The binder covers a patch of helices, strands and loops on a PadR-type transcription regulator from Pseudomonadota. This surface mixes aromatic and aliphatic side chains with several positively charged arginines.

Target sequence: MRPRESNRQGRHLASFALLLCAEAPAHGLALHRSINELLPEGLTVDAGNLYRLLREMEARGTLRSEWSTVGSGAARRVYQITPAGLDELAEWREDIARRRQAFDLFIQRYDALPVRNTRTLKESAR

Starting binder, an 85-residue minibinder: MRVEQKGNKVYIYDDKDNRYEIDAKYADMFMELLMDPKFAESKNLLKIIEERLSGFKFKSEEELRKVAENHAKIFKEFYGKIKSQ

A model of the two together, with the target as the first chain:
């Protein structure tokens, strides 16, 4: 298991599920598609993990769901965000903002390093 | 588990990349069953699927049962492919 891929999926599924449900009510496979579209090329969310997460989020009250029947007989469980979910989403927003600031600082300090190569004139001047 | 959505179909892939095709209108219901561990060993799987499908429109109970039996078969194949040997 690649550490970066595993860590990012596990830490961000709930935040993206909350965000998408705050934008509009959505069913599980629509959420799966939308989250995958937000991921870098070659990365996908495991569908089983997403469905388990959605059930867990409903159980703790950050989402709620209802069955909705659409004209052609497509009945789907539709999730929407709750007030508790909006509070959690705001906490995610603040956490993400702090992490973004830390990453920006890291890059800034890397770019300010005085030397990345051997030295001097005979190599770099040409 | 990988899942692909194309048109009116949803494709589910097990750990060995065997592909199972579901009509998209039943896919959310089926995914909920597939991902809940309490149903993996259920002896009442067909009945449970029939009860979940009763909220959809069918021409007859026979049509509902046919769809339910197909989903039960896929469920068993999905889990049976990793059966003890």
């Amino acid at each position: 298991m690649r550490p970066r891929e595993s860590n990012r999926q596990g830490r961000h599924l709930a935040s993206f599920a909350l965000l998408l449900c705050a934008e509009a009510p959505a069913h599980g496979l629509a959420l799966h598609r939308s989250i995958n579209e937000l991921l870098p090329e070659g990365l996908t969310v495991d569908a089983g993990n997403l469905y388990r997460l959605l059930r867990e989020m409903e159980a703790r009250g950050t989402l709620r769901s209802e069955w909705s029947t659409v004209g052609s007989g497509a009945a789907r469980r539709v999730y929407q965000i709750t007030p508790a979910g909006l509070d959690e989403l705001a906490e995610w927003r603040e956490d993400i903002a702090r992490r973004r600031q830390a990453f920006d600082l890291f890059i800034q300090r890397y770019d300010a390093l005085p030397v990345r190569n051997t030295r001097t004139l005979k190599e770099s001047a040409r | 588990m990988r899942v692909e959505q194309k048109g009116n179909k949803v494709y589910i892939y097990d750990d060995k990349d065997n592909r199972y095709e579901i009509d998209a209108k039943y896919a959310d219901m089926f995914m909920e069953l597939l991902m809940d561990p309490k149903f993996a060993e259920s002896k009442n799987l067909l009945k449970i699927i029939e009860e979940r499908l009763s909220g959809f429109k069918f021409k007859s109970e026979e049509e509902l049962r046919k769809v339910a039996e197909n989903h039960a078969k896929i469920f068993k194949e999905f889990y049976g492919k990793i059966k003890s040997q």

All structures and binding effects described here are predictions, and none comes from a measurement. Each round mutates the parent sequence, meaning the best design so far, and is compared with it. Mutations are carried forward only when the variant improves on that parent.

## Round 1: positions 29, 32 and 35

Met29 goes to Leu, Glu32 to Asp and Met35 to Arg. The variant is predicted to bind the target worse, and no reliable bound structure emerges.

All three sit in the binder's first helix. Met29 only grazes target Trp67, but Glu32 forms a salt bridge with target Arg77, and Met35 rests on target Gly48 and Tyr51. Aspartate shortens the acid's reach, while arginine brings positive charge toward an already positive surface. Either could contribute.

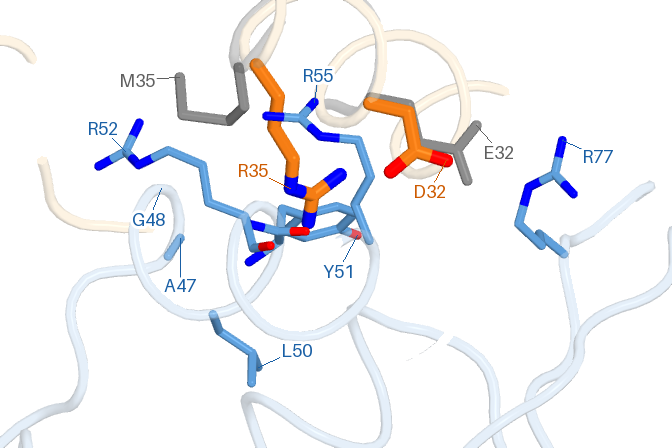
Met35 to Arg and Glu32 to Asp, overlaid on the parent's pose near target Tyr51, Arg55 and Arg77, with old side chains gray, new ones orange and target residues blue. Dashes in these pictures mark polar contacts in a single prediction; a bond that most other predictions lack is treated as absent in the text.

## Round 2: positions 25 and 28

With Lys25 to Arg and Asp28 to Leu, the binder is expected to grip less tightly. Its placement becomes uncertain.

In the first helix, Lys25 hardly reaches the target, whereas Asp28 hydrogen-bonds to target His27, Tyr51 and the backbone of Gly28 and Leu29. Leucine's side chain cannot make such bonds, so it is the likelier cause.

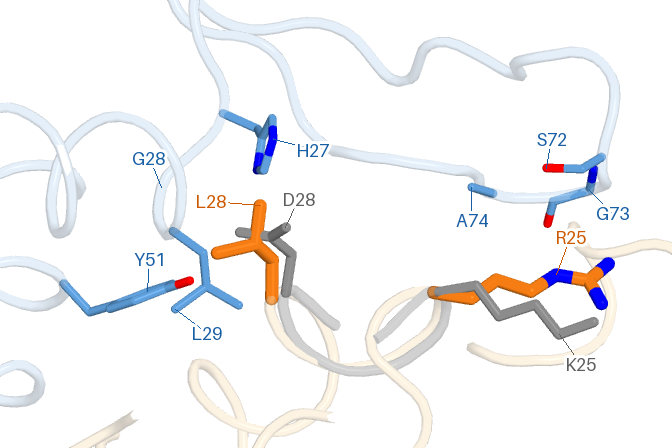
Asp28 to Leu and Lys25 to Arg, overlaid on the parent's pose near target His27, Tyr51 and Ala74.

## Round 3: positions 5, 27 and 28

Next come Gln5 to Thr, Ala27 to Val and Asp28 to Asn. The predicted call is reduced binding, without a dependable pose.

Gln5, on the binder's first strand, hydrogen-bonds to target Arg33 and the Leu29 backbone, which threonine may be too short to reach. Ala27 just brushes that leucine. Asparagine keeps aspartate's shape but drops its charge and turns one hydrogen-bond acceptor into a donor.

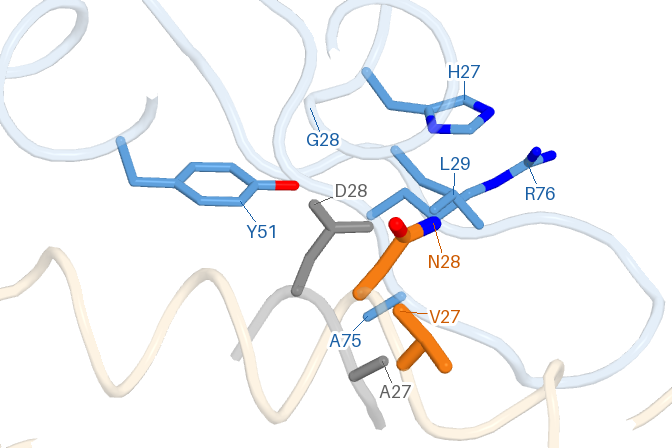
Asp28 to Asn and Ala27 to Val beside target His27, Gly28, Leu29 and Tyr51.

## Round 4: positions 28, 29 and 36

The variant with Asp28 to Gly, Met29 to Lys and Asp36 to Thr probably binds worse, according to the prediction. It has no well-defined position on the target.

Glycine removes the side chain behind Asp28's hydrogen bonds, and threonine cannot replace the salt bridge from loop residue Asp36 to target Arg55. Losing these acids while gaining a lysine plausibly makes a poorer match for the target's arginines.

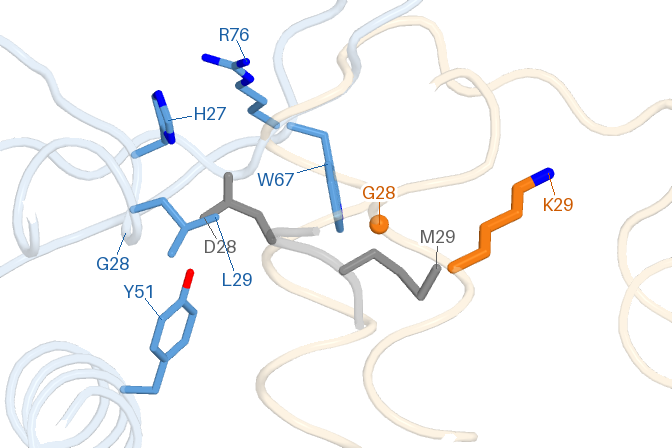
Asp28 to Gly and Met29 to Lys, overlaid on the parent's pose near target Gly28, Tyr51 and Trp67.

## Round 5: positions 25, 28 and 31

Lys25 to Arg, Asp28 to Asn and Met31 to Leu give a form with a weaker predicted grip and no trustworthy pose.

Met31 lies against target Tyr51, where branched leucine may fit differently. Asn28 is shared with round 3, hinting that the acid matters, although both tests include other mutations.

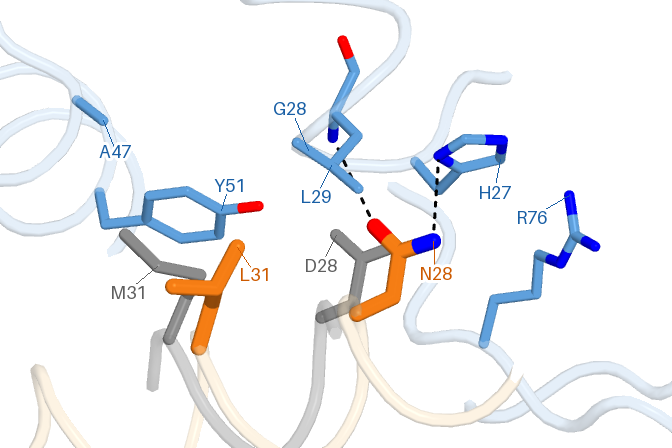
Asp28 to Asn and Met31 to Leu near target Gly28, Ala47 and Tyr51.

## Round 6: positions 10 and 28

Val10 becomes Arg and Asp28 becomes Glu. Binding is predicted to fall, and the complex cannot be modelled with confidence.

Glutamate keeps the charge, but its extra carbon may misalign the hydrogen bonds. Alternatively, a long, charged arginine may disturb the binder's second strand, where Val10 lightly touches target Leu29.

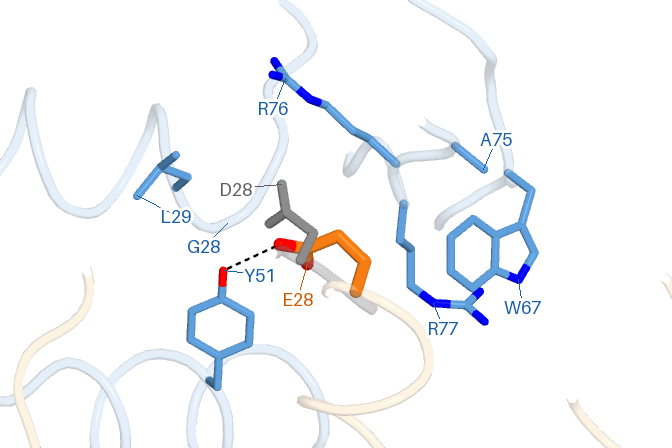
Asp28 to Glu among target Gly28, Leu29, Tyr51, Arg76 and Arg77.

## Round 7: positions 3 and 35

The Val3 to Phe, Met35 to Lys variant is expected to bind worse, and its docking is unresolved.

Val3, on the first strand, sits against target Ala47, where a rigid ring may be hard to accommodate. Lys35, like Arg35 earlier, would put a positive charge near target Arg52 and Arg55.

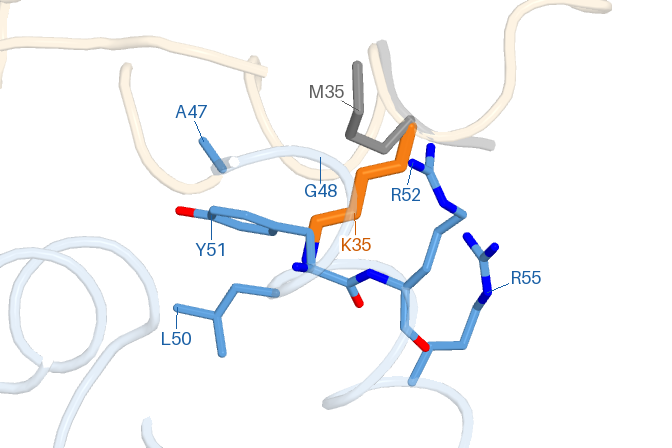
Met35 to Lys, overlaid on the parent's pose near target Gly48, Tyr51, Arg52 and Arg55.

## Round 8: positions 3, 32 and 35

With Val3 to Met, Glu32 to Trp and Met35 to Tyr, the binder is predicted to grip far more tightly. This becomes the parent sequence.

Val3 reached only target Ala47, while the longer, flexible Met3 also meets Leu29 and His32. Trp32 gives up the salt bridge but spreads over target Tyr51, Arg55, Trp67 and Arg77, and hydrogen-bonds to Tyr79. Tyr35 adds target Arg52 to methionine's contacts. Broader packing probably explains the gain, though this round cannot divide the credit.

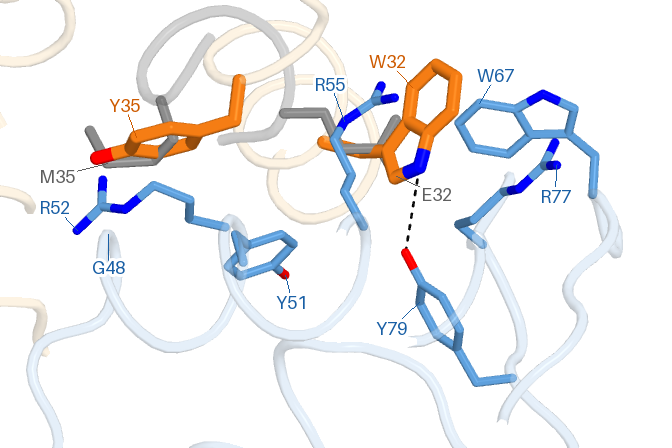
Glu32 to Trp and Met35 to Tyr against target Tyr51, Arg52, Arg55, Trp67 and Arg77.

## Round 9: positions 35, 56 and 85

For Tyr35 to Phe, Phe56 to Leu and Gln85 to Glu, the predicted call is essentially unchanged binding, so the parent stays.

Phe35 keeps tyrosine's contacts, suggesting that the hydroxyl is dispensable. In a binder loop, Leu56 retains target Gly73 but loses Ala74 and Ala75, with no evident net cost. Position 85 makes no lasting contact in either form.

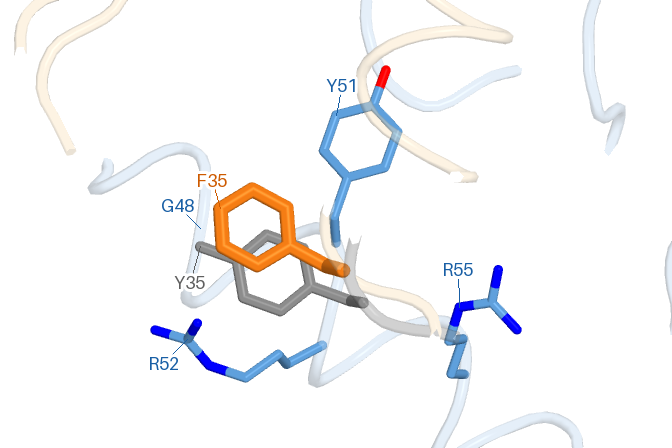
Tyr35 to Phe beside target Gly48, Tyr51, Arg52 and Arg55.

## Round 10: positions 3 and 28

Met3 returns to Val and Asp28 goes to Tyr. The variant is predicted to bind far worse and has no convincing pose.

Valine lacks methionine's reach. The parent's Asp28 bonds to target Tyr51 and the backbone of Gly28 and Arg77, a close arrangement that a bulky ring would probably disrupt.

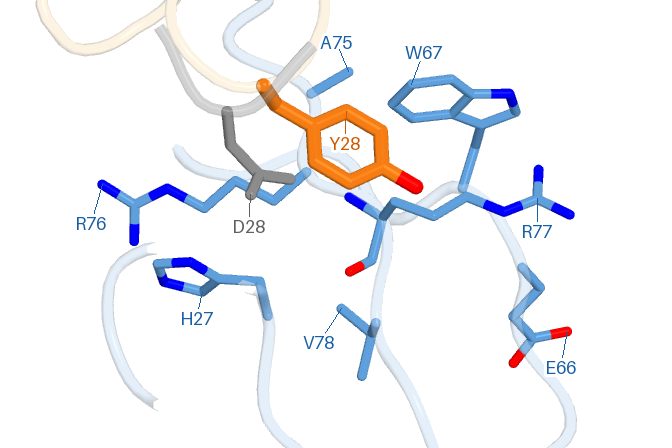
Asp28 to Tyr, overlaid on the parent's pose near target His27, Arg76 and Arg77.

## Round 11: positions 1, 5 and 28

The form carrying Met1 to Asn, Gln5 to Glu and Asp28 to Pro is expected to grip less tightly.

Asn1 keeps the bonds to target Asp46 and Ala47, which use the binder's backbone. Glu5 forms a salt bridge with target Arg33 but loses the bond to the Leu29 backbone. Pro28 preserves packing on target His27, Leu29 and Arg76 yet loses aspartate's hydrogen bonds, the likeliest source of the decline.

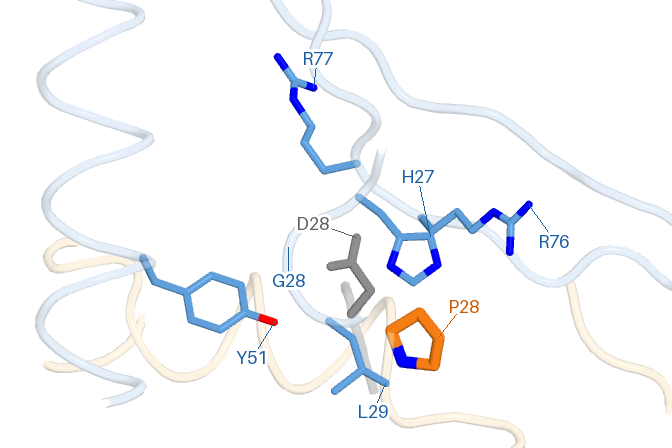
Asp28 to Pro among target His27, Leu29, Tyr51 and Arg76.

## Round 12: positions 29 and 37

The mutations are Met29 to Asn and Pro37 to Ala. Predicted binding drops sharply.

In this parent, Met29 packs against target Trp67, which the shorter, polar asparagine only skims. Pro37, in the binder's second helix, has little contact to lose, but its rigidity may position the preceding residues. Consistent with that, binder Trp32 loses its backbone bond to target Arg55, and Asp36 stops packing there.

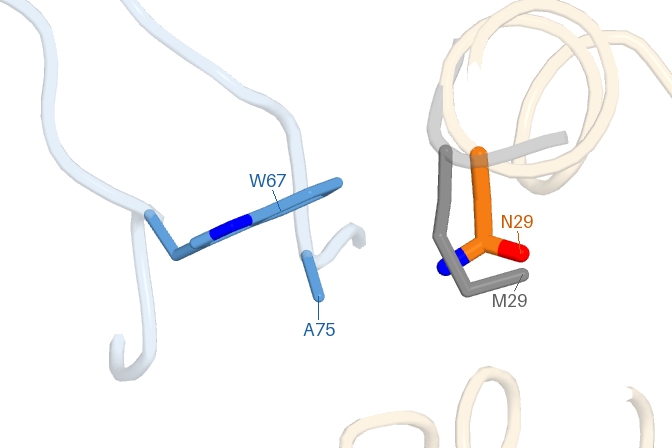
Met29 to Asn near target Trp67 and Ala75.

## Round 13: positions 3 and 36

The Met3 to Lys, Asp36 to Asn variant is computed to bind much worse, leaving no reliable complex.

Lysine has roughly methionine's length but brings a charge to the largely nonpolar contact with target Leu29, His32 and Ala47. Neutral Asn36 cannot form a salt bridge with target Arg55. Both could hurt.

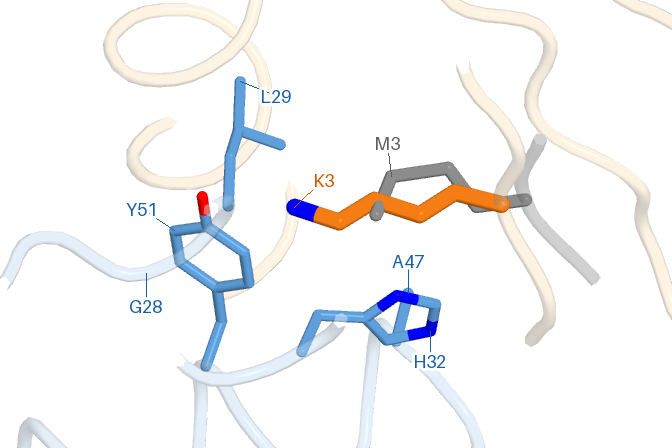
Met3 to Lys, overlaid on the parent's pose near target Leu29, His32 and Ala47.

## Round 14: positions 28, 29 and 36

With Asp28 to Leu, Met29 to Asn and Asp36 to Glu, the predicted grip is far weaker and the pose is uncertain.

Leu28 forfeits side-chain hydrogen bonding, and Asn29 offers less nonpolar surface to target Trp67. Both appear in earlier declines, so this round says little about whether Glu36 could still pair with target Arg55.

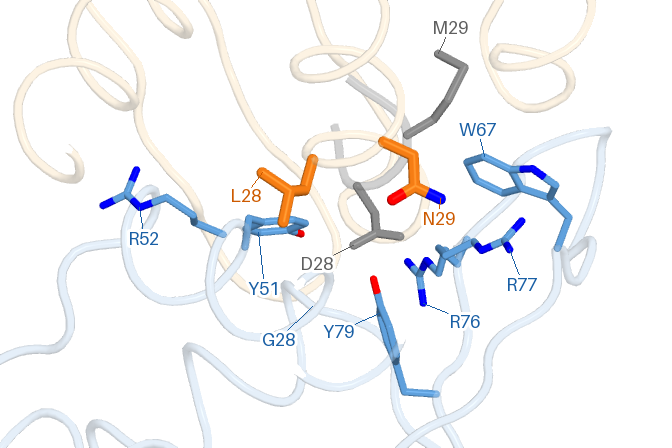
Asp28 to Leu and Met29 to Asn, overlaid on the parent's pose near target Tyr51, Trp67 and Arg77.

## Round 15: positions 5, 32 and 35

Gln5 goes to Val, Trp32 to Glu and Tyr35 to Trp. The predicted call is greatly reduced binding.

Val5 still touches target Leu29 but loses glutamine's hydrogen bonds. Glu32 restores the salt bridge to target Arg77 while covering less surface. Trp35, despite its size, keeps only target Gly48 and leaves Tyr51 and Arg52, suggesting a poor fit.

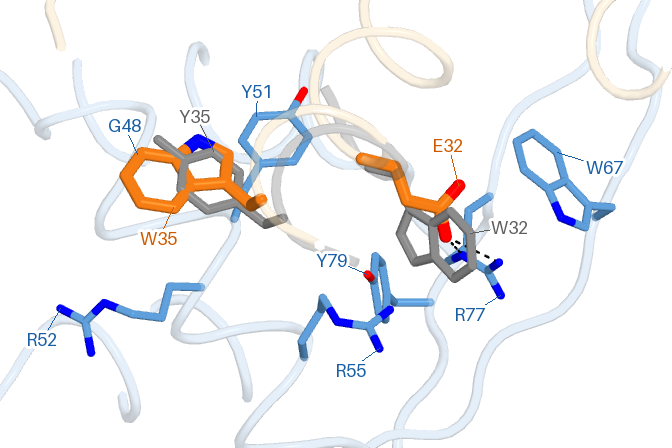
Trp32 to Glu and Tyr35 to Trp near target Gly48, Tyr51, Arg52 and Arg77.

## Round 16: positions 32 and 35

The Trp32 to Glu, Tyr35 to Met variant is predicted to bind better, and it becomes the parent sequence.

Glu32 pairs with target Arg77, and Met35 covers target Gly48, Tyr51 and Arg52, as tyrosine did. The contacts do not clearly explain the gain.

However, this sequence differs from the start only by Val3 to Met, so that mutation alone delivers a large predicted improvement. Glu32 also appears in round 15, which points to Val5 or Trp35 as the problem there.

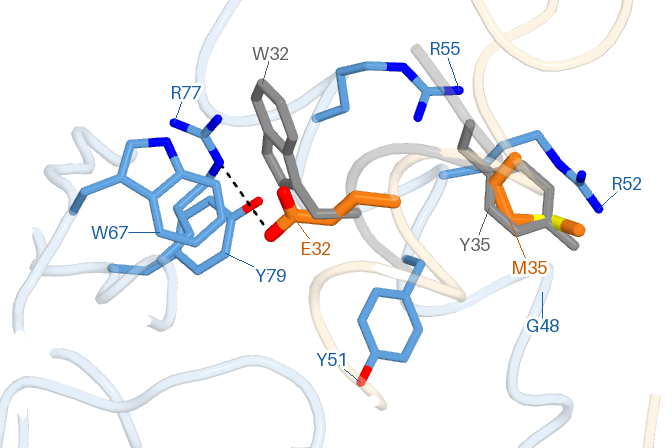
Trp32 to Glu and Tyr35 to Met near target Gly48, Tyr51, Arg52 and Arg77.

## Round 17: positions 5, 32 and 56

With Gln5 to Glu, Glu32 to Trp and Phe56 to Tyr, the binder is expected to grip more tightly. This form takes over as the parent sequence.

Glu5 turns a hydrogen bond with target Arg33 into a salt bridge and packs on Leu29. Trp32 again trades its salt bridge for broad packing, and binder Asp36 regains its pairing with target Arg55. Tyr56 moves from target Ala74 and Ala75 to Trp67, Ser68 and Thr69. Any of these may help, and none is tested alone.

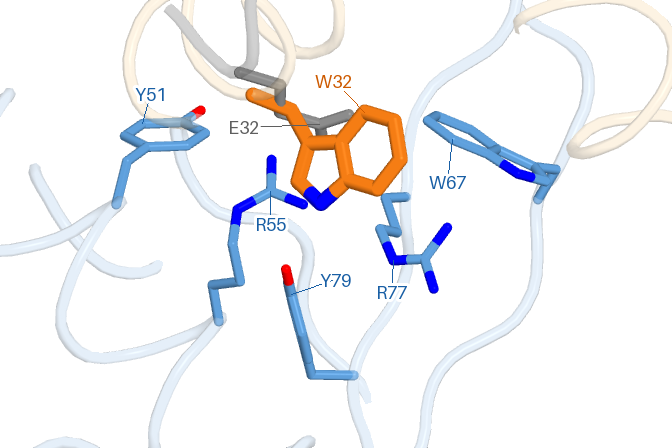
Glu32 to Trp against target Tyr51, Arg55, Trp67, Arg77 and Tyr79.

## Round 18: positions 3, 28 and 32

Met3 becomes Ile, Asp28 becomes Gly and Trp32 becomes Glu. Binding is predicted to fall steeply, and the binder shifts on the target.

Ile3 keeps target His32 and Ala47 but loses Leu29, as do binder Glu5 and Val10. Gly28 makes none of aspartate's hydrogen bonds. Glu32 pairs with target Arg77 and is tolerated in round 16, so the other mutations are the stronger suspects.

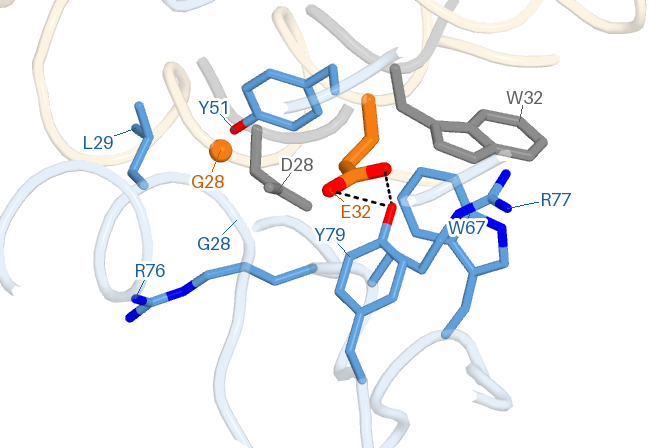
Trp32 to Glu and Asp28 to Gly near target Gly28, Tyr51, Trp67 and Arg77.

## The resulting design

The best design comes from round 17 and carries Val3 to Met, Gln5 to Glu, Glu32 to Trp and Phe56 to Tyr. Its interface is modelled with confidence, and it is predicted to bind far better than the start.

Final sequence: MRMEEKGNKVYIYDDKDNRYEIDAKYADMFMWLLMDPKFAESKNLLKIIEERLSGYKFKSEEELRKVAENHAKIFKEFYGKIKSQ

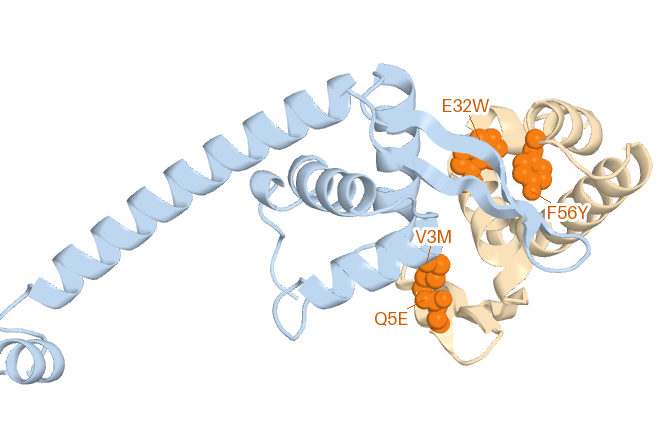
The final complex, with the target pale blue, the binder pale orange and side chains that differ from the start as orange spheres.

## What the target wants

The predictions most clearly favor a long, flexible, nonpolar methionine at binder position 3, spanning target Leu29, His32 and Ala47. They also favor keeping Asp28, whose short acidic side chain bonds to target Tyr51 and nearby backbone. Every variant replacing it fares worse, though each carries other mutations.

Along the binder's first helix, the models favor Met29 against target Trp67, Met31 against Tyr51, and methionine at 35, where tyrosine and phenylalanine also fit. Position 32 accepts either tryptophan for packing or glutamate for a salt bridge. Around the edges, Glu5 and Asp36 complement target Arg33 and Arg55, and Tyr56 lies along the target strand bearing Trp67.

The predictions argue against positive charge at positions 3 and 35, tryptophan at 35, a small polar residue at 29, and removing the acid at 36. These cautions come from combined mutations and remain inferences.